Scientist: The surface this minibinder covers is a mostly helical patch of an ester cyclase from Betaproteobacteria, where aromatic and aliphatic side chains lie among polar ones, beside a short loop.

The target sequence is: MTKGCYFDYMQLHKLYFQGMMRPLLQTKVWKFFMSQIGNHAFMQKFVELLNSASPKLAVELIAPDAVFNSVITGREHTGPSGYLEILAALKAGFPDVRWELQELVGEGNVVAARFNISGTHLGEFQGIKPGGKEVRISAMNLYRLKSGKVVKEFNQFDNLSLLWQIGVYPPME

The starting binder, 65 residues long, is: KETEFTADSKEDAAERFAESLAILESEGNHIAADALREQLRRVLTSGEGVIVEPGTDRITVTFHR

A model of the two together, with the target as the first chain:
């Protein structure tokens, strides 16, 4: 969110004390921020799933019919077990992979999250033999939620930057 | 960066939380409901406002006396 968002917020606070639109504005602002508490709690658990690959967390956080199209594997995956396959593919190349949540923006049942991802190229990944390089890349995911579970994810994993950092792509000298 | 809400009393704050909790429970969203219960517990116990960190932002509820 930008500074313009905070300026709008100060304007709403001023109207609150004037009493003119207090109940309506307070209700809308309240609902927005209560949803942020829920979204933040969800994403904290989801980061735990990303870093642990726990089957229990996957079942807790992912709907059985959720669909994931993975840049990491190049194919579609379904449900908690499908998501675990994506995580396993990344961990096979980078056994020490770690996801760190950087930003979270949410409205209603839609959450956008930006992550930093780090690891060491110690296993074969996307057909590329390990060279031992350390990597740090970003990913931006949009999640659609229903009843506290992911029902859809749109993933943008910075695969091009990853390939550059491990010394493969695009041009090699 | 903070956003403040004011509540006339702990009872007013509890009522607002209860409304949000009822919706979340009816939807089966227990993760969000548990998070809101914890925030309500903090408000009722300490008299502190609600703090939410959606990325870089924080939110505080201030009680008037």
């Amino acid at each position: 969110m930008t500074k313009g968002c905070y300026f709008d917020y100060m304007q709403l606070h001023k109207l609150y004390f004037q009493g003119m639109m207090r109940p309506l504005l307070q209700t809308k602002v309240w609902k927005f921020f209560m949803s942020q508490i829920g979204n933040h709690a969800f994403m904290q658990k989801f980061v735990e799933l990303l870093n642990s690959a726990s089957p229990k967390l996957a079942v807790e956080l992912i709907a059985p019919d959720a669909v994931f199209n993975s840049v990491i594997t190049g194919r579609e995956h379904t449900g908690p077990s499908g998501y675990l396959e994506i995580l396993a593919a990344l961990k096979a190349g980078f056994p020490d992979v770690r996801w760190e949540l950087q930003e979270l923006v949410g409205e209603g049942n839609v959450v956008a999250a930006r992550f930093n991802i780090s690891g060491t190229h110690l296993g074969e990944f996307q057909g590329i033999k390990p060279g031992g390089k350390e990597v740090r890349i970003s990913a931006m995911n949009l999640y659609r939620l229903k009843s506290g579970k992911v029902v859809k994810e749109f993933n943008q994993f910075d695969n091009l930057s990853l390939l550059w950092q491990i010394g493969v792509y695009p041009p090699m000298e | 960066k903070e956003t403040e809400f004011t509540a006339d009393s702990k009872e007013d704050a509890a009522e607002r939380f209860a409304e949000s909790l009822a919706i979340l429970e009816s939807e089966g969203n227990h993760i969000a409901a548990d998070a809101l219960r914890e925030q309500l517990r903090r408000v009722l116990t300490s008299g502190e406002g609600v703090i939410v960190e959606p990325g870089t932002d924080r939110i505080t509820v201030t009680f008037h006396r």

How should I read the comparisons between variants?

Colleague: Every structure and binding effect here is computed, and none is measured. Each variant is made from the best design so far, the incumbent, and compared with it.

Scientist: What does Q39R do, in the binder's second helix?

Colleague: It is expected to hurt. The change replaces a neutral amide with a longer, positive side chain. Neither the start nor the variant can be placed reliably on the target, so no contact explains the result. Gln39 stays.

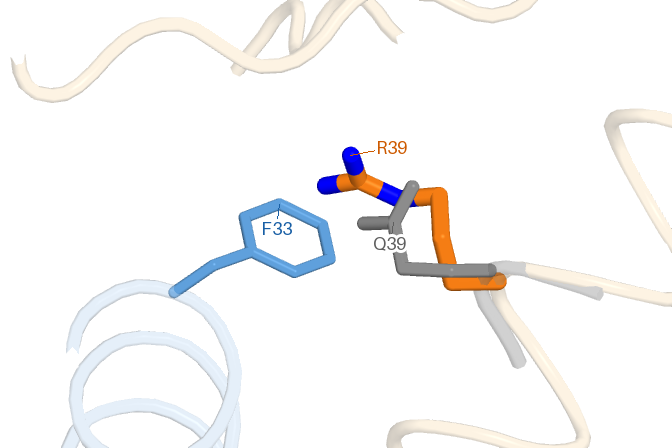
Q39R is shown near target Phe33, with the old side chain gray, the new one orange and target residues blue. Each close-up shows one of several predicted models, with close polar atoms joined by dashes; the discussion ignores those that don't recur across predictions.

Scientist: And R16W, in the first helix?

Colleague: Computed binding goes down, so Arg16 is kept. A flexible, charged side chain gives way to a rigid aromatic one, but with both placements uncertain, I cannot say what either touches.

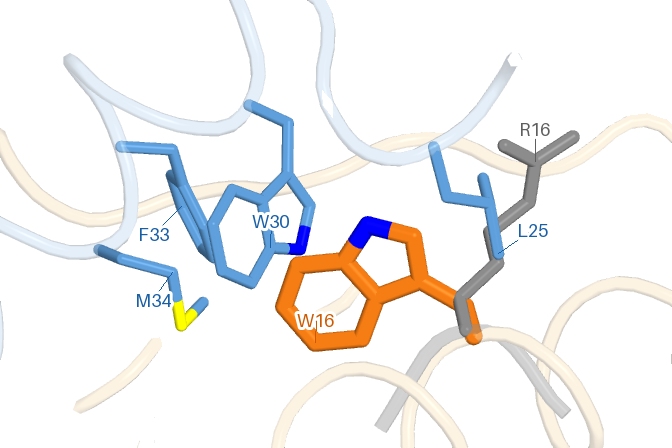
R16W is shown with target Leu25, Trp30, Phe33 and Met34.

Scientist: How about E27L, further along that helix?

Colleague: That variant is inferior by the score and is set aside. Leucine removes a negative charge and adds hydrophobic surface, yet the binder still has no dependable position on the target.

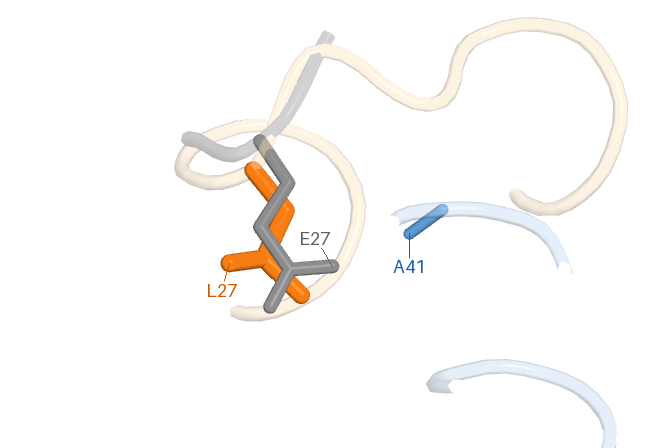
E27L is shown with target Ala41.

Scientist: Suppose E4N in the first strand comes with R16K and E27F in the first helix and I31R in the second.

Colleague: The predicted effect is negative. Together these make the binder more positive, but there is no trustworthy complex to interpret, and no change can be singled out. The start remains the incumbent.

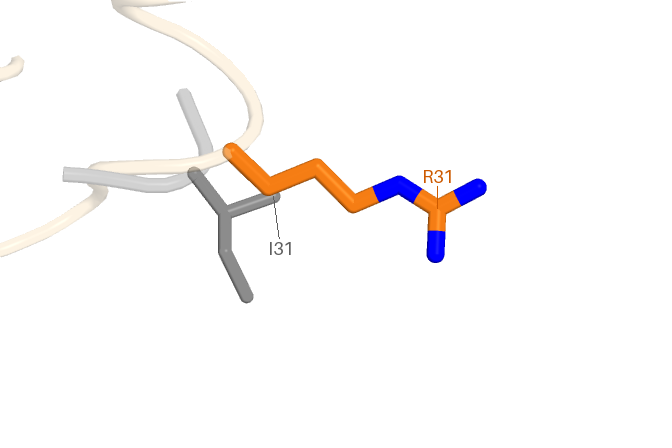
I31R is shown, with no target residue near enough to draw.

Scientist: What about T3I alone, in the first strand?

Colleague: It is expected to hurt, and Thr3 stays. Both side chains are beta-branched and generally suit strands, though isoleucine lacks the hydroxyl. The placement is unresolved either way, leaving the cause open.

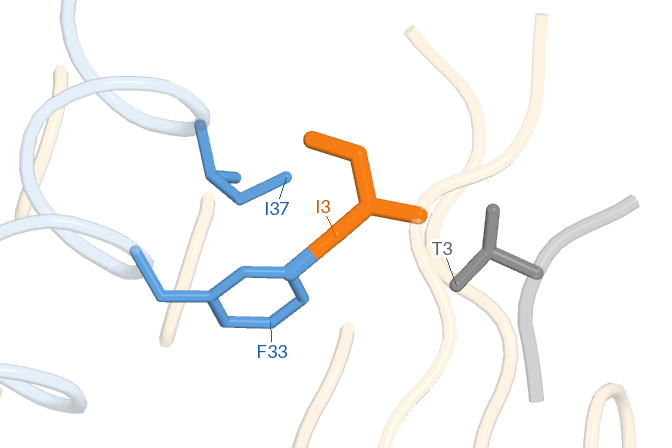
T3I is shown with target Phe33 and Ile37.

Scientist: Take F17L and I31V in the helices, P54K in a loop and V61E in the third strand.

Colleague: Computed binding goes down, and none is kept. Two hydrophobic side chains shrink, a loop loses its rigid proline and a strand gains a charge. Any of these might matter, but neither design offers reliable contacts to judge by.

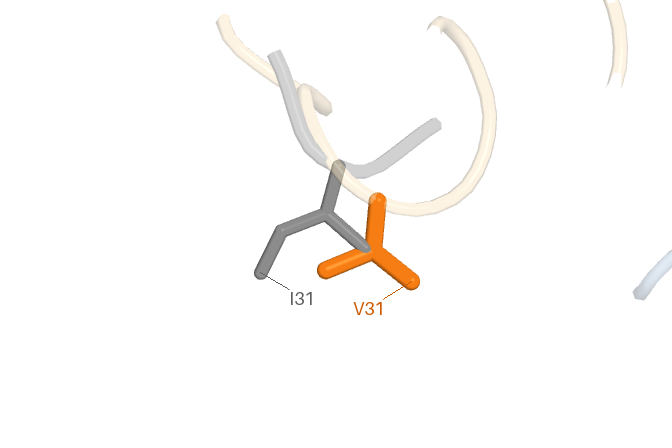
I31V is shown, with no target residue within drawing distance.

Scientist: What happens with D8E in a loop and I59L in the third strand?

Colleague: The modelled interface improves, and this variant becomes the incumbent. The binder now has a credible position, with its Leu59 against target Phe33, while Glu8 makes no lasting contact. Leucine's different branching may fit that ring better than isoleucine's, but the changes come together, so neither earns the credit alone.

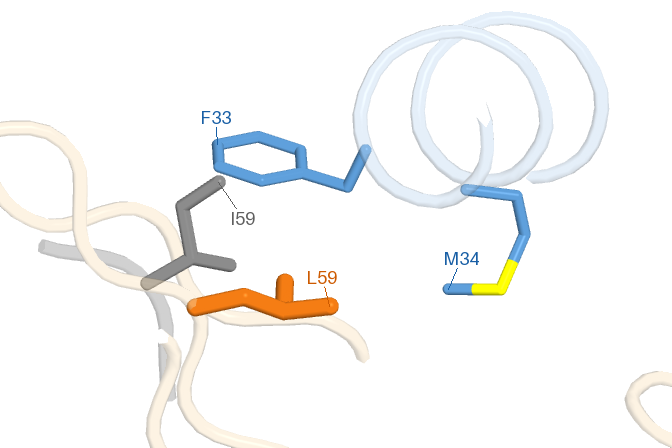
I59L is shown with target Phe33 and Met34.

Scientist: And N29Y, in the loop between the helices?

Colleague: The predicted effect is strongly negative. Binder Asn29 rests against target Ser147, whereas with tyrosine the whole placement becomes uncertain. Perhaps this meeting of loops has no room for a large ring. Asn29 is retained.

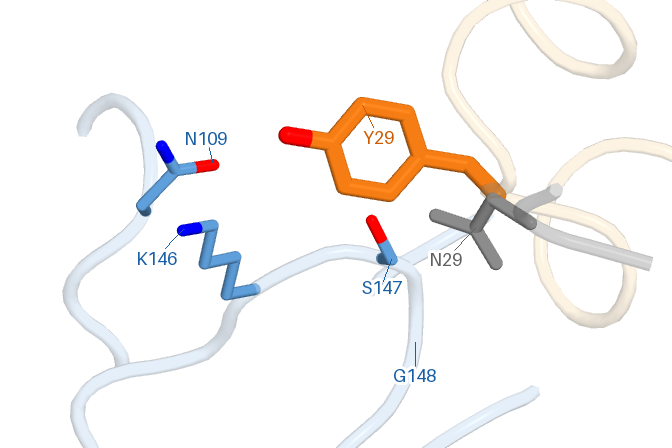
N29Y is shown with target Asn109, Lys146, Ser147 and Gly148.

Scientist: How does the binder fare with E8Q in the loop, R16L and S46A in the helices, and R65F in the third strand?

Colleague: Computed binding goes up, and all four are carried forward. Binder Arg65 has no stable partner, but Phe65 lies against target Gln36, Ile37 and His40, a plausible seat for a ring. Leu16 keeps arginine's contact with target Trp30 and adds target Arg22. Gln8 now grazes target Gln26, and position 46 stays out of contact.

The binder also shifts. Its Phe5 gains target Val29 and Phe33, and its Glu15 forms a salt bridge with target Arg22, while its Phe17 leaves target Met34 and its Leu59 leaves target Phe33. The gain belongs to the set as a whole.

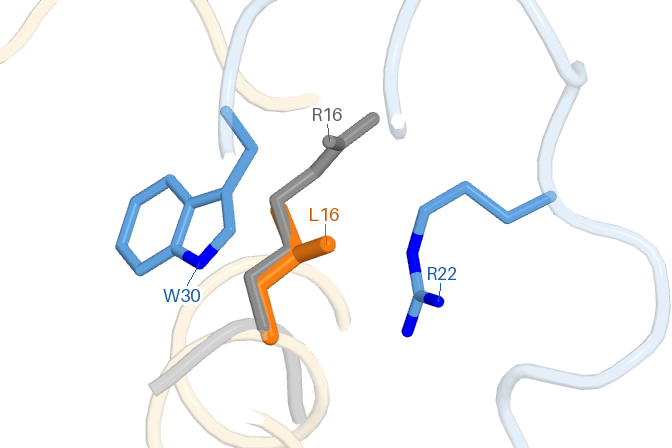
R16L is shown with target Arg22 and Trp30.

Scientist: What does L40Q do, in the second helix?

Colleague: It is far superior by the score and gives the new incumbent. Neither leucine nor glutamine holds a consistent contact with the target here, so the contacts do not explain the gain. A polar side chain might suit the binder's own structure better, but that is conjecture.

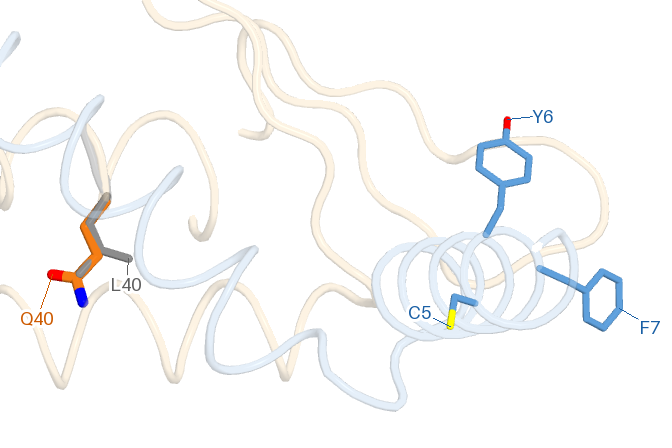
L40Q is shown with target Cys5, Tyr6 and Phe7.

Scientist: Consider E4S and F65Q in the strands, with Q8E and N29G in the loops.

Colleague: The modelled interface deteriorates sharply, so the incumbent stands. Gln65 loses phenylalanine's packing against target Gln36, Ile37 and His40. Light touches also vanish, from binder position 4 to target Phe33 and from position 8 to target Arg22 and Gln26. Gly29 only brushes target Gly148, where asparagine sits against both it and Ser147.

Elsewhere, binder Phe63 leaves target Trp30, although Leu16 gains a backbone hydrogen bond to that residue and Phe17 regains target Met34. Losing the ring at position 65 is a plausible cause, though this variant does not isolate it.

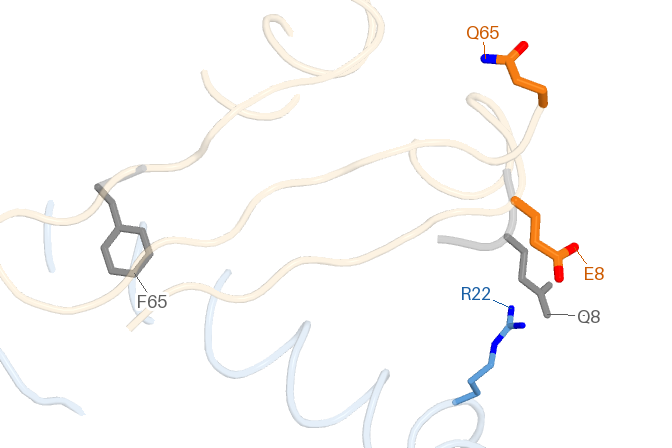
F65Q and Q8E are shown with target Arg22.

Scientist: What about F5N and F63W in the strands, plus I31W and L36Y in the second helix?

Colleague: Computed binding goes down a long way, and none is adopted. In the incumbent, binder Phe5 covers target Gln26, Val29, Trp30 and Phe33, and binder Ile31 nestles against target Ala41, Phe42, Lys45 and Glu60. Binder Leu36 and Phe63 both meet target Met34 and Ile37, with Phe63 also reaching Trp30. The variant has no reliable placement. Removing one ring while enlarging three packed side chains may leave both a gap and crowding.

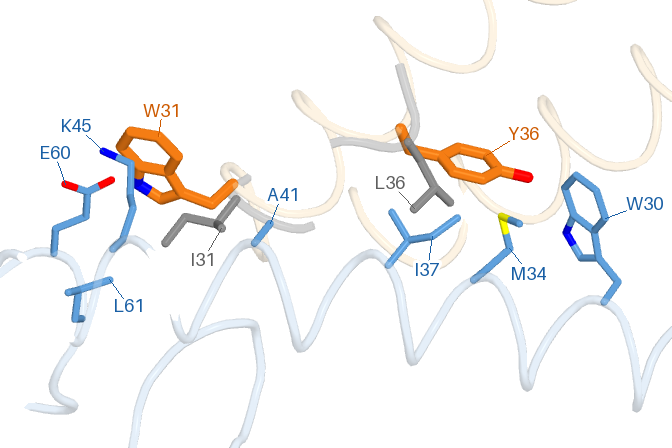
I31W and L36Y are shown with target Trp30, Met34, Ile37, Ala41, Lys45, Glu60 and Leu61.

Scientist: And L16R, which returns arginine to the first helix?

Colleague: It is expected to help, and it joins the incumbent. Leucine contacts only target Trp30. Arginine keeps that contact, lies along target Gln26 and hydrogen bonds to target Thr27, while binder Gln8 gains a hydrogen bond to Gln26. Arginine probably suits this mixed surface because its aliphatic stem can pack while its tip reaches a polar partner.

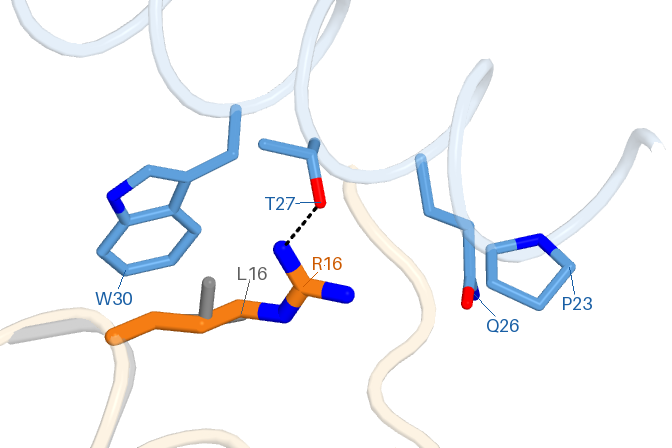
L16R is shown with target Pro23, Gln26, Thr27 and Trp30.

Scientist: How does E27Y compare, in the same helix?

Colleague: It is far inferior by the score, so Glu27 stays. That binder residue has a backbone hydrogen bond with target Ser147, and with tyrosine the complex is no longer well defined. Such a bond need not depend on glutamate's side chain, so the cause is unclear, although the result with leucine also suggests that a hydrophobic replacement fits poorly.

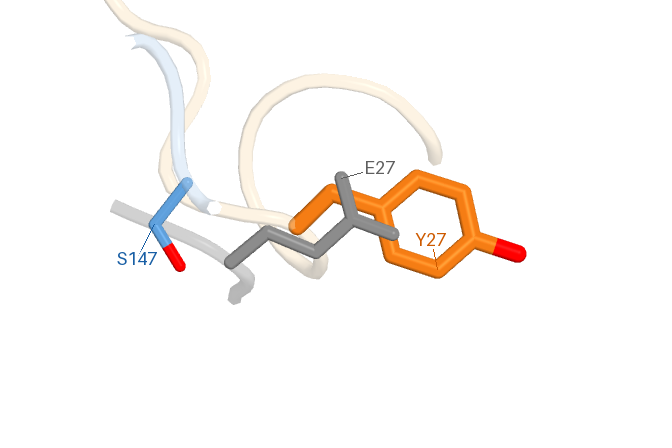
E27Y is shown with target Ser147.

Scientist: Suppose T3I and F5V in the first strand accompany F17W and I31H in the helices.

Colleague: The predicted effect is large and negative, leaving the incumbent in place. Before the changes, binder Thr3 meets target Phe33, binder Phe17 meets target Trp30, and binder Phe5 spans both rings. Binder Ile31 occupies the patch around target Ala41 and Phe42. Afterwards, no placement is trustworthy. Valine may be too short, tryptophan too bulky or histidine too polar, but their effects cannot be separated.

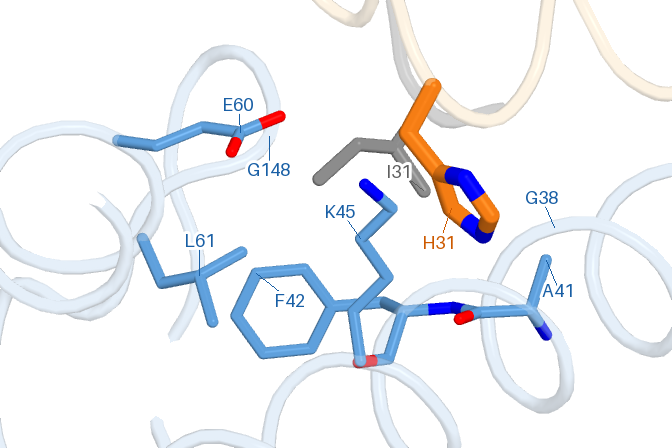
I31H is shown with target Gly38, Ala41, Phe42, Lys45, Glu60, Leu61 and Gly148.

Scientist: What does the loop change N29G do by itself?

Colleague: Computed binding is about level, and the incumbent keeps Asn29. Asparagine's packing against target Ser147 and Gly148 dwindles to a faint touch on Gly148, while binder Ala32 gains contact with target Gly38. Taken with the tyrosine result, this suggests that avoiding bulk matters more here than keeping the amide.

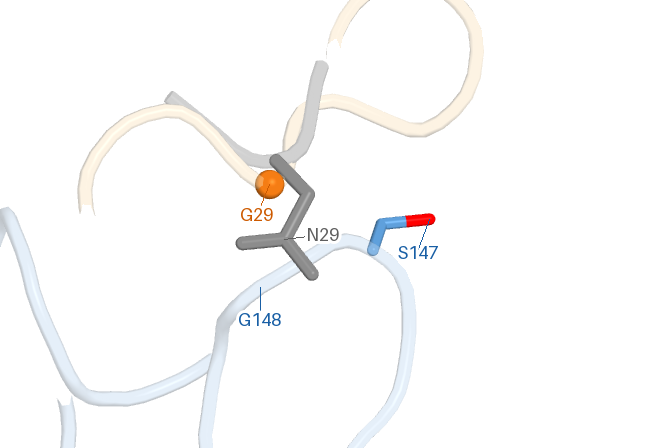
N29G is shown with target Ser147 and Gly148.

Scientist: And N29G paired with F65Q in the third strand?

Colleague: The modelled interface deteriorates greatly, and the pair is dropped. Gln65 merely skims target Phe33, Gln36 and Ile37, where phenylalanine sits firmly against Gln36, Ile37 and His40. Gly29 only grazes the target loop. Binder Phe5 and Gln8 lose target Gln26, and binder Glu27 loses its bond to target Ser147.

New contacts apparently fail to compensate: a backbone hydrogen bond between binder Arg16 and target Trp30, binder Ser20 against target Met34, and a hydrogen bond from binder His30 to target Glu60. Since N29G alone is roughly neutral, losing the Phe65 ring is the likely cause, at least alongside glycine.

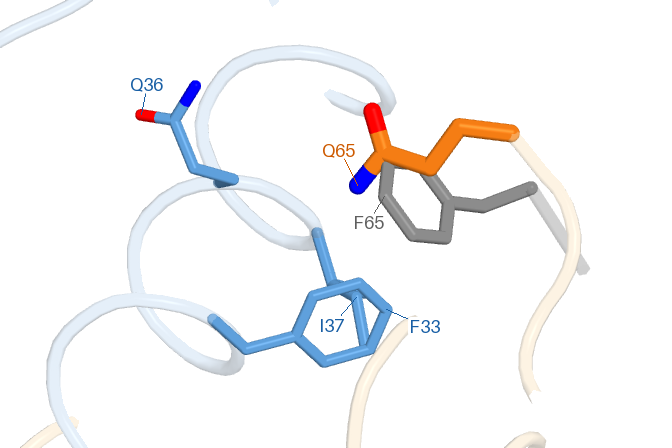
F65Q is shown with target Phe33, Gln36 and Ile37.

Scientist: Which design comes out best overall?

Colleague: The one carrying D8Q, L40Q, S46A, I59L and R65F relative to the start. It is far superior to the start by the score, and its interface is predicted with confidence.

Its sequence is: KETEFTAQSKEDAAERFAESLAILESEGNHIAADALREQQRRVLTAGEGVIVEPGTDRLTVTFHF

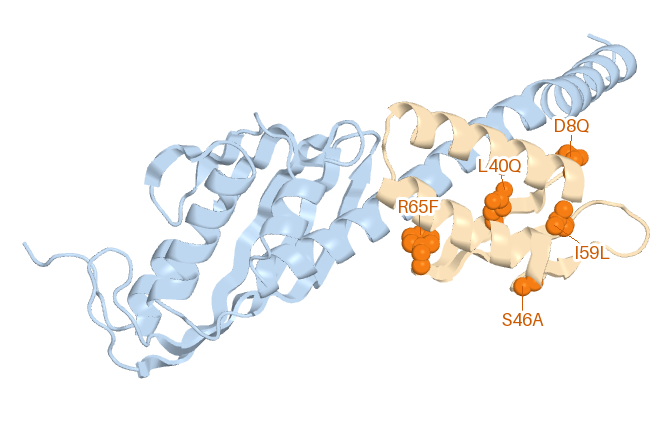
The whole final complex is shown with the target pale blue, the binder pale orange and side chains that differ from the start as orange spheres.

Scientist: So what does this target want from a binder?

Colleague: The predictions favor hydrophobic cover over target Val29, Trp30, Phe33, Met34 and Ile37. Binder Phe5, Phe17, Leu36, Phe63 and Phe65 supply it, and binder Ile31 extends it toward target Ala41 and Phe42. The case for an aromatic ring is clearest at position 65, since the others change only in groups.

Around that core, they favor polar side chains that can hydrogen bond: binder Arg16 to target Thr27, binder Gln8 to target Gln26, and binder Ser20 to target Trp30. Beside the target loop, they support glutamate at binder position 27 and something small, asparagine or glycine, at 29. They also strongly prefer glutamine to leucine at position 40, for reasons the contacts do not reveal.

The changes to avoid, by these predictions, are tyrosine at binder position 27 or 29, leucine or tryptophan in place of Arg16, glutamine in place of Phe65, and resizing several of the packed hydrophobic side chains at once.